Designing a minibinder for a CENP-V/GFA domain-containing protein

The target is a CENP-V/GFA domain-containing protein from the fungal group Agaricomycetidae, and the sequence used here may be a single domain of it.

Target sequence: MSALKGQCLCGQSTVTIENGENYKDQLLCHCWDCKQTSGSAFATNVIALRKDVKIEGPSIKEFKAKVPSGNIVTRVFCGTCGSALSHFSVAFGESQAVQTGNFRDFASKPITKEIWVKDRWAGIPAVPDAIQVQIE

Starting binder, 66 residues: DEYQELYRRRYAELNRRARELGVPPHLVAQNFAPGAAPESPAQVEALFERRRRRLRALAERYRAAQ

In silico complex, binder last:
């Protein structure tokens, strides 16, 4: 099956990643925005082409914020239950970060990279064998 | 604001080069997802000089893995 299917906590928003065979792993992002939007020490994300991602449902909301670099980051979430679904900016080009916590399929996929490791919390060890990226 | 359009142009050029080198676009996305965003046109140019070198290395690894 080529599509990966996920949903928000309440089920009103769905996320589909077409061409699922191209999306075999995931990454941790330790940046503070990802901590705050996940309510956790990090987010787990997959970087997917925009053309492969469909986010649908009546409860979808966006939040736009300028980060210190001046970029506008758009974060997509369920306005009913708060689940974070995806985020992107100009720096993502033709892709977006999709929050893998909404997908049962990602439970078995390895974490192969960690980014923004300069902000890793002291109590969170590095994932063994994952590529460690300070910022990018 | 003007560096954002330059960023888009350089990213599009990177993708075109990746196609020439046979690197699938999802791998470009996964290897060049953002860390720190550039804060000036000069930082954009420096970033993409590094990315062009990294893309050549990625292409070699991808071909070797096929």
């Amino acid at each position: 099956m080529s599509a990966l299917k996920g949903q928000c906590l309440c089920g009103q928003s769905t996320v589909t990643i077409e061409n699922g065979e191209n999306y075999k792993d995931q990454l941790l992002c330790h940046c503070w925005d990802c901590k705050q939007t996940s309510g956790s020490a990090f987010a787990t994300n997959v970087i997917a082409l925009r053309k492969d991602v469909k986010i649908e449902g009546p409860s979808i909301k966006e939040f736009k914020a300028k980060v210190p670099s001046g970029n506008i980051v758009t974060r997509v979430f369920c306005g009913t239950c708060g689940s974070a679904l995806s985020h992107f900016s100009v720096a993502f080009g033709e892709s977006q970060a999709v929050q893998t916590g909404n997908f049962r399929d990602f439970a078995s996929k390895p974490i192969t990279k960690e980014i923004w490791v300069k902000d890793r919390w002291a109590g969170i060890p590095a994932v063994p064998d994952a590529i460690q990226v300070q910022i990018e | 604001d003007e560096y954002q359009e330059l960023y888009r142009r350089r990213y599009a050029e990177l993708n075109r080069r990746a196609r020439e080198l046979g690197v699938p676009p999802h791998l470009v996305a996964q290897n060049f997802a953002p860390g720190a965003a550039p804060e000036s046109p000069a930082q954009v140019e420096a970033l993409f000089e590094r990315r062009r070198r990294r893309l050549r290395a990625l292409a070699e690894r991808y071909r070797a893995a096929q």

The site on the target includes a helical stretch, V90, A91 and F92, followed by G93. Strands supply the nonpolar I47, L49 and I115 along with K113, while loops bring polar residues such as D25, S69 and E136. The binder meets this surface with three helices and a loop. Every effect described here comes from a computed score of a modelled interface, and neither structures nor outcomes have been confirmed by experiment.

Each step makes one or more substitutions in the parent, the best binder so far, and is judged against it.

What happens with P25A/A36E/R51M, when the binder's P25 rests on target L49, A36 lies against I135, and R51 forms a salt bridge with E136? The result is a poorer predicted binder, and the parent stays. No reliable placement emerges, but losing a positive partner for E136 while adding an acid nearby may be unfavorable.

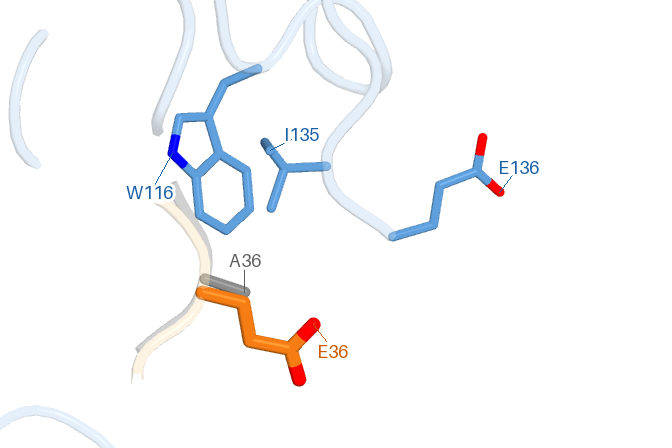
Binder substitution A36E is shown near target W116, I135 and E136, with the old side chain gray, the new one orange and target residues blue. The close-ups each come from a single predicted structure, whose polar contacts are dashed; the text goes by what most predictions agree on, which may be fewer bonds.

How does R17A/Q30D fare? R17 in helix 1 has no lasting contact, while Q30 in helix 2 hydrogen-bonds through its backbone to target K113. The pair is expected to reduce affinity and is dropped. The binding geometry becomes uncertain; one possibility is that the new aspartate is repelled by target D25.

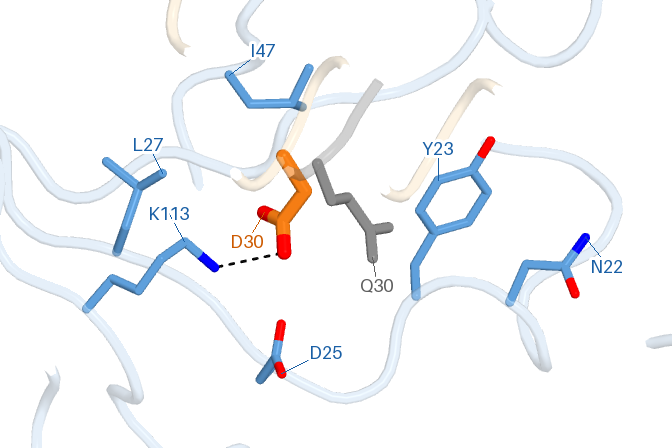
Q30D is shown with target N22, D25 and K113.

Suppose the step is A29Y/P34V/R51Y: what follows? A29 grazes target I47, L49 and S95, loop residue P34 sits on A91 and F92, and R51 pairs with E136. This design is inferior by the score and is set aside. It has no dependable bound arrangement, so crowding at 29 and the missing salt bridge are only candidate explanations.

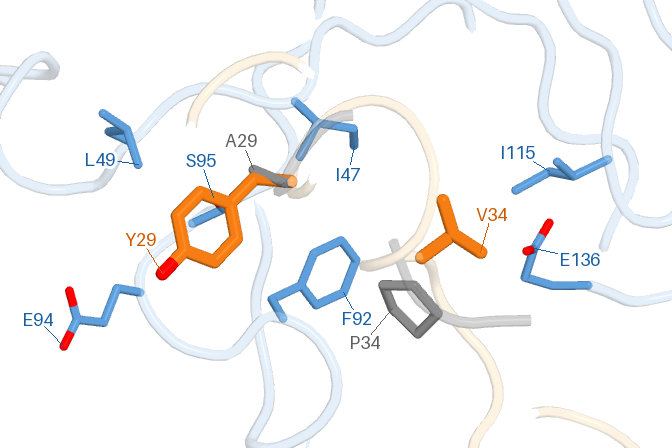
P34V and A29Y appear beside target I47, L49 and F92.

What does A64R do, at a helix 3 position with no regular partner on the target? Predicted affinity is essentially unchanged, and the parent is retained. Arginine finds no partner either, presumably because it lies too far from the interface.

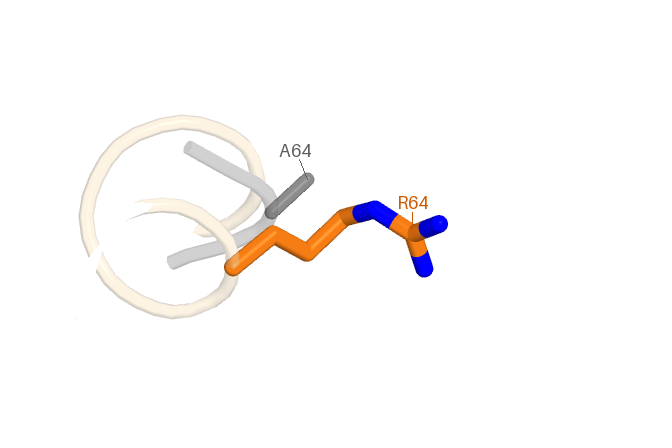
A64R is shown with no target residue close enough to draw.

And what of A33G/P34F in the loop, where A33 leans on target I47 and P34 on A91 and F92? This step is expected to enhance affinity, and it becomes the parent. F34 lies against I47, K113 and I115, G33 only brushes I47, F92 and S95, and binder A36 leaves I135. Two isoleucines and the hydrocarbon stem of a lysine make a plausible seat for an aromatic ring. Glycine may help the loop deliver it, though the two contributions cannot be separated.

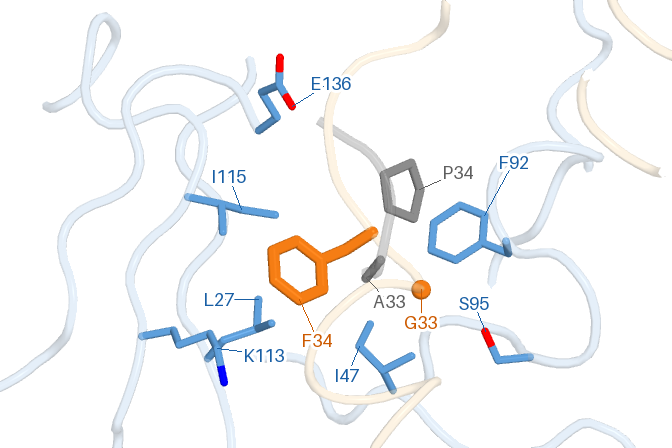
P34F and A33G are shown with target I47, F92, K113 and I115.

How will P38A turn out, replacing a loop proline that just reaches target S69? The score hardly moves, so proline stays. Alanine keeps the same faint contact. Elsewhere, binder Y11 gains packing and a hydrogen bond at target A91, while Y7 loses its bond to that backbone and Q4 loses its bonds to G70 and N71. These shifts may roughly cancel.

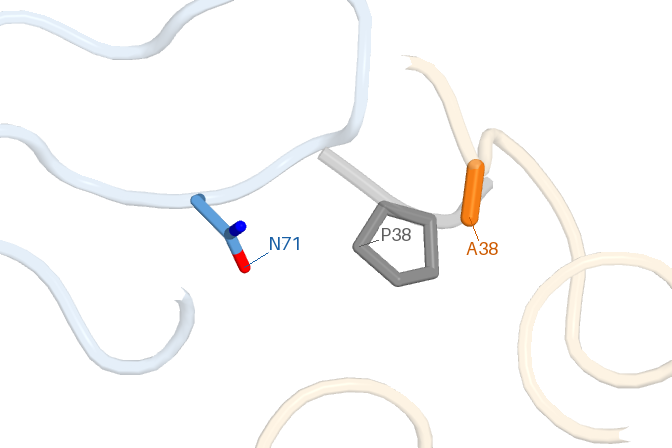
P38A appears near target N71.

What should we expect from Y3E/A29E/F34M? Y3 touches target S69 and hydrogen-bonds to its backbone, A29 skims I47, L49 and S95, and F34 sits among I47, K113 and I115. The combination is predicted to destabilize the complex greatly and is discarded. No trustworthy arrangement remains to inspect, but removing two contacting rings and placing a charge beside nonpolar residues could each contribute.

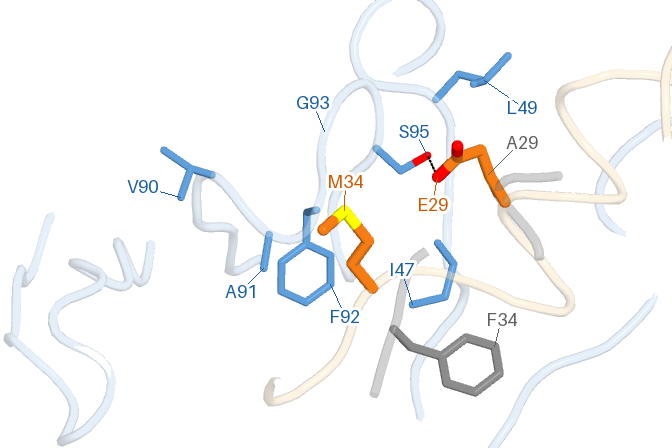
F34M and A29E are shown with target I47, L49 and F92.

Where does D1L/Q4E/Y7Q lead? D1 lightly meets target G70, Q4 hydrogen-bonds to N71 and the G70 backbone, and Y7 covers V90 and A91 while bonding to the A91 backbone. The variant is a comparable predicted binder and is not adopted. L1 has no persistent contact, E4 bonds to the I72 backbone, Q7 bonds to N71, and both E4 and Q7 touch V90. Binder F34 adds target L27, while Y3 loses its bond to S69. This end of helix 1 seems to accept alternative polar arrangements.

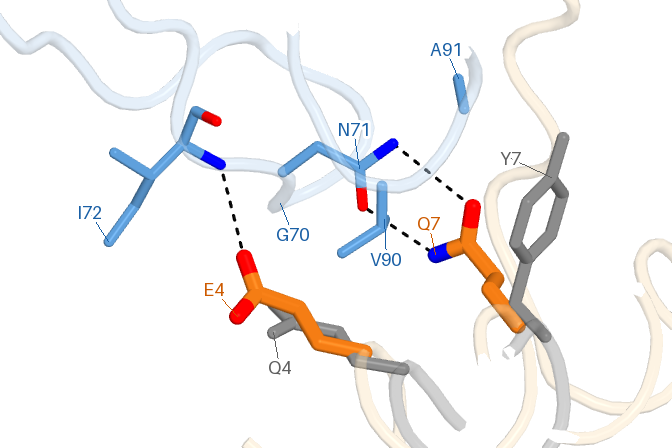
Q4E and Y7Q appear with target N71, I72 and V90.

What comes of R8F/F34I, given that R8 lies on target V90 and F34 on I47, K113 and I115? It gives a far poorer predicted binder, leaving the parent in place. The variant cannot be positioned with confidence. A shorter, branched isoleucine may fail to fill the ring's place, but the substitution at 8 could also be responsible.

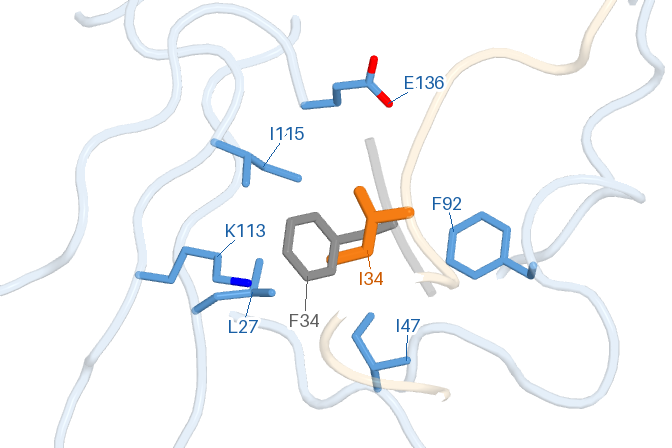
F34I is shown among target I47, K113 and I115.

How about Y11W, where the helix 1 tyrosine rests against target G93? The substitution is predicted to stabilize the complex and is carried forward. W11 spreads over A91, F92 and G93 and hydrogen-bonds to the backbone at V90 and A91. Binder Y3, Q4 and Y7 give up bonds to S69, N71 and A91, respectively. With only one substitution, the credit is clear. The likely reason is that indole offers both a broad face for this stretch and an NH for its backbone carbonyls.

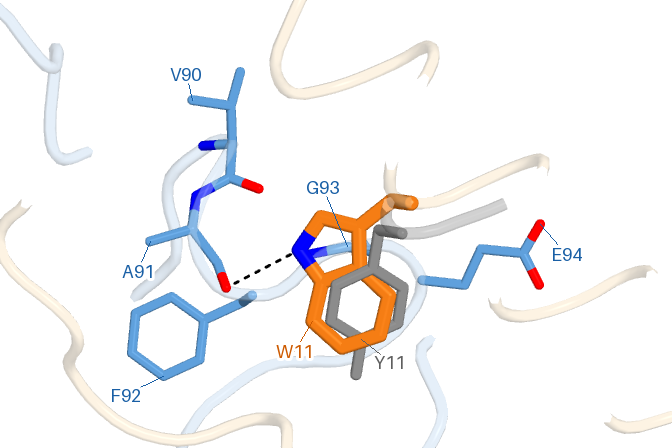
Y11W appears against target V90, A91, F92 and G93.

What is the effect of Q30F, when Q30 hydrogen-bonds to the backbone of target N22 and, through its own backbone, to K113? It is expected to reduce affinity, so the parent keeps glutamine at this step. F30 retains the K113 bond and presses on D25 and K113, while binder F34 and A36 gain contact with E136. The added packing does not explain the decline; perhaps losing the N22 bond or covering a charged aspartate costs more in this setting.

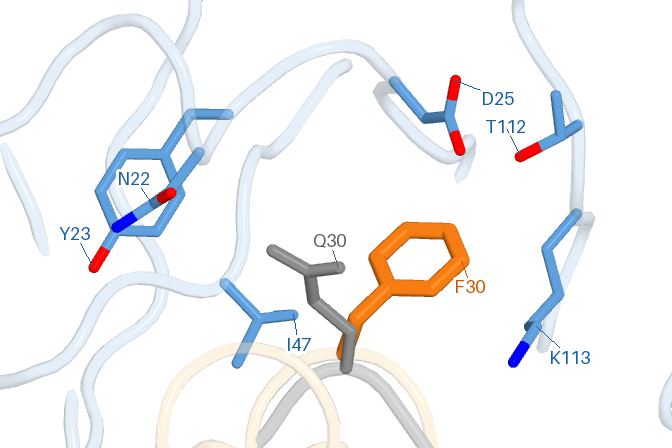
Q30F is shown beside target N22, D25 and K113.

Now take Y7N/R8Q, with Y7 lying on target V90 and A91 and R8 on V90: which way does it go? By the score it is inferior, and it is not kept. N7 bonds to the V90 backbone, but Q8 scarcely reaches V90. Binder Q4 and A37 gain contacts with N71, and A36 with W116, while F34 loses target I47 and binder L47 loses E136. The new contacts apparently do not repay the lost packing.

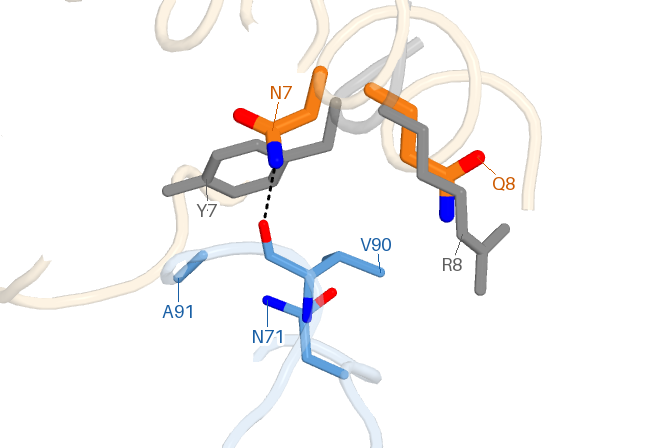
Y7N and R8Q appear with target N71, V90 and A91.

What does W11N/F32N/L47Y bring? W11 engages the target from V90 to G93, F32 has a glancing contact with E136, and binder L47 rests against that same glutamate. A large drop in affinity is expected, and the parent stands. The model settles on no convincing complex. Asparagine cannot supply the broad surface of tryptophan, a likely cause, although the other substitutions may share the blame.

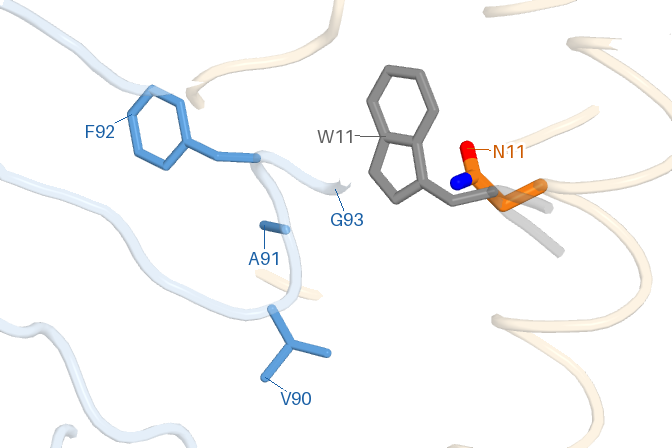
W11N is shown with target V90, A91, F92 and G93.

How does the binder respond to Y3F/R8Y/R50S? In this parent Y3 touches and hydrogen-bonds to target N71, R8 contacts V90, and R50 just reaches E136. The design is far inferior by the score and is rejected. F3 lies against S69, while Y8 and S50 hold no consistent contact. Losing the hydroxyl at 3, the packing at 8 and a positive charge near E136 may all matter.

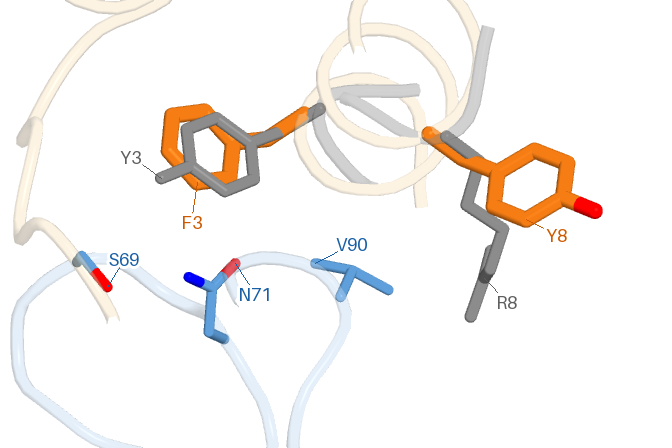
Y3F and R8Y appear near target S69, N71 and V90.

What results from Q4D/Y7W/Q30F? Q4 sits on target V90, Y7 on V90 and A91, and Q30 bonds to N22 and K113. Together they make a better predicted binder, which becomes the parent. D4 and W7 keep their predecessors' partners, F30 lies against D25 and K113 with its backbone bond intact, and Y3 regains its bond to the S69 backbone. Since Q30F alone is unfavorable, the gain probably comes from the helix 1 substitutions or from the combination. Tryptophan may cover V90 and A91 more fully, but no variant isolates it.

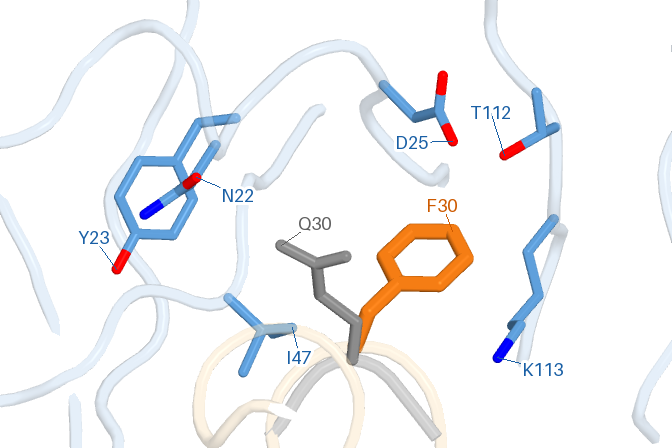
Q30F is shown with target Y23, D25 and K113.

Where does Y3F/P25Q take us, with Y3 bonded to the backbone of target S69 and P25 resting on L49? The pair is predicted to destabilize the complex and is left behind. F3 only brushes S69 and N71, whereas Q25 keeps the L49 contact and adds a hydrogen bond to E94. That bond may not compensate for the missing hydroxyl, or for the rigidity proline lends to helix 2.

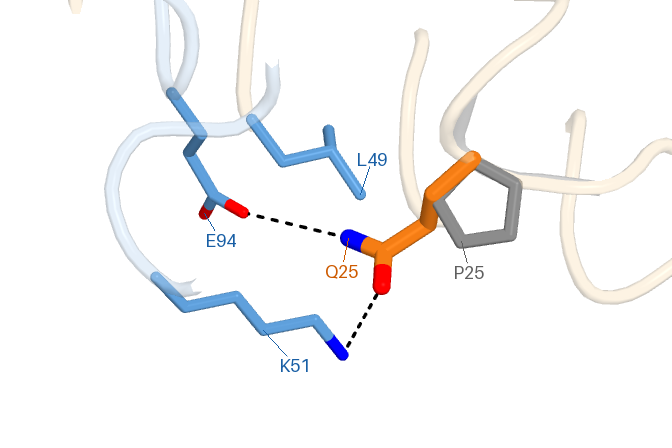
P25Q appears beside target L49, K51 and E94.

What about A57E, at a helix 3 position that makes no sustained contact? The design is about level with the parent by the score, and alanine stays. Glutamate also remains clear of the target, which probably explains the indifference.

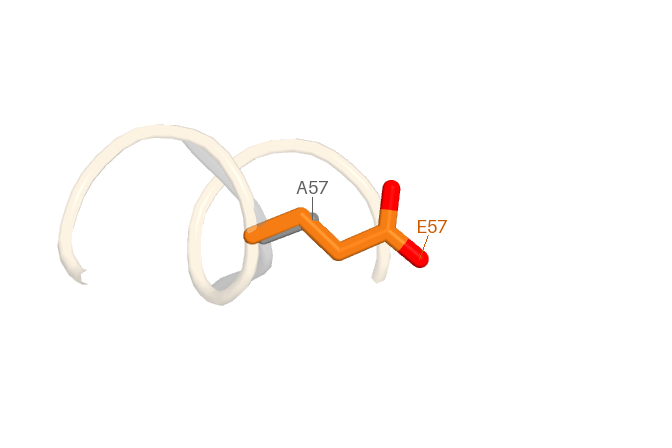
A57E is shown with no target residue within drawing range.

The best design overall carries Q4D/Y7W/Y11W/Q30F/A33G/P34F. It is a far better predicted binder than the starting design, and its interface is modelled with confidence.

Final sequence: DEYDELWRRRWAELNRRARELGVPPHLVAFNFGFGAAPESPAQVEALFERRRRRLRALAERYRAAQ

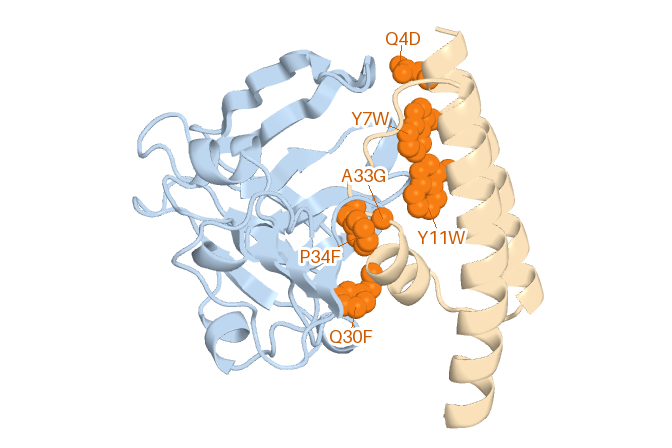
The whole final complex is shown with the target pale blue, the binder pale orange and side chains that differ from the start as orange spheres.

So what does this target want from a binder? The predictions favor aromatic side chains on two patches. Along target V90 to G93, the clearest case is tryptophan at binder position 11, which combines packing with a hydrogen bond to the target backbone; W7 and D4 lie alongside, supported only as part of a group. At target I47, K113 and I115, they favor phenylalanine at 34, preceded by glycine. F30 also meets K113, but is not beneficial when introduced alone.

Around these patches, the favored design keeps a tyrosine at 3 to bond with the target S69 backbone, P25 against L49, H26 against N22 and Y23, and A37 against W116. Binder L47 contacts target E136, and R51 and R54 form salt bridges with it.

The predictions argue against combinations that remove the ring at 11 or 34, drop the hydroxyl at 3, replace R8 or R51, or put a bulky or acidic residue at 29, though none of these is tested singly. Changing the outlying positions 57 and 64 offers no predicted gain, and an extra contact is no guarantee of one.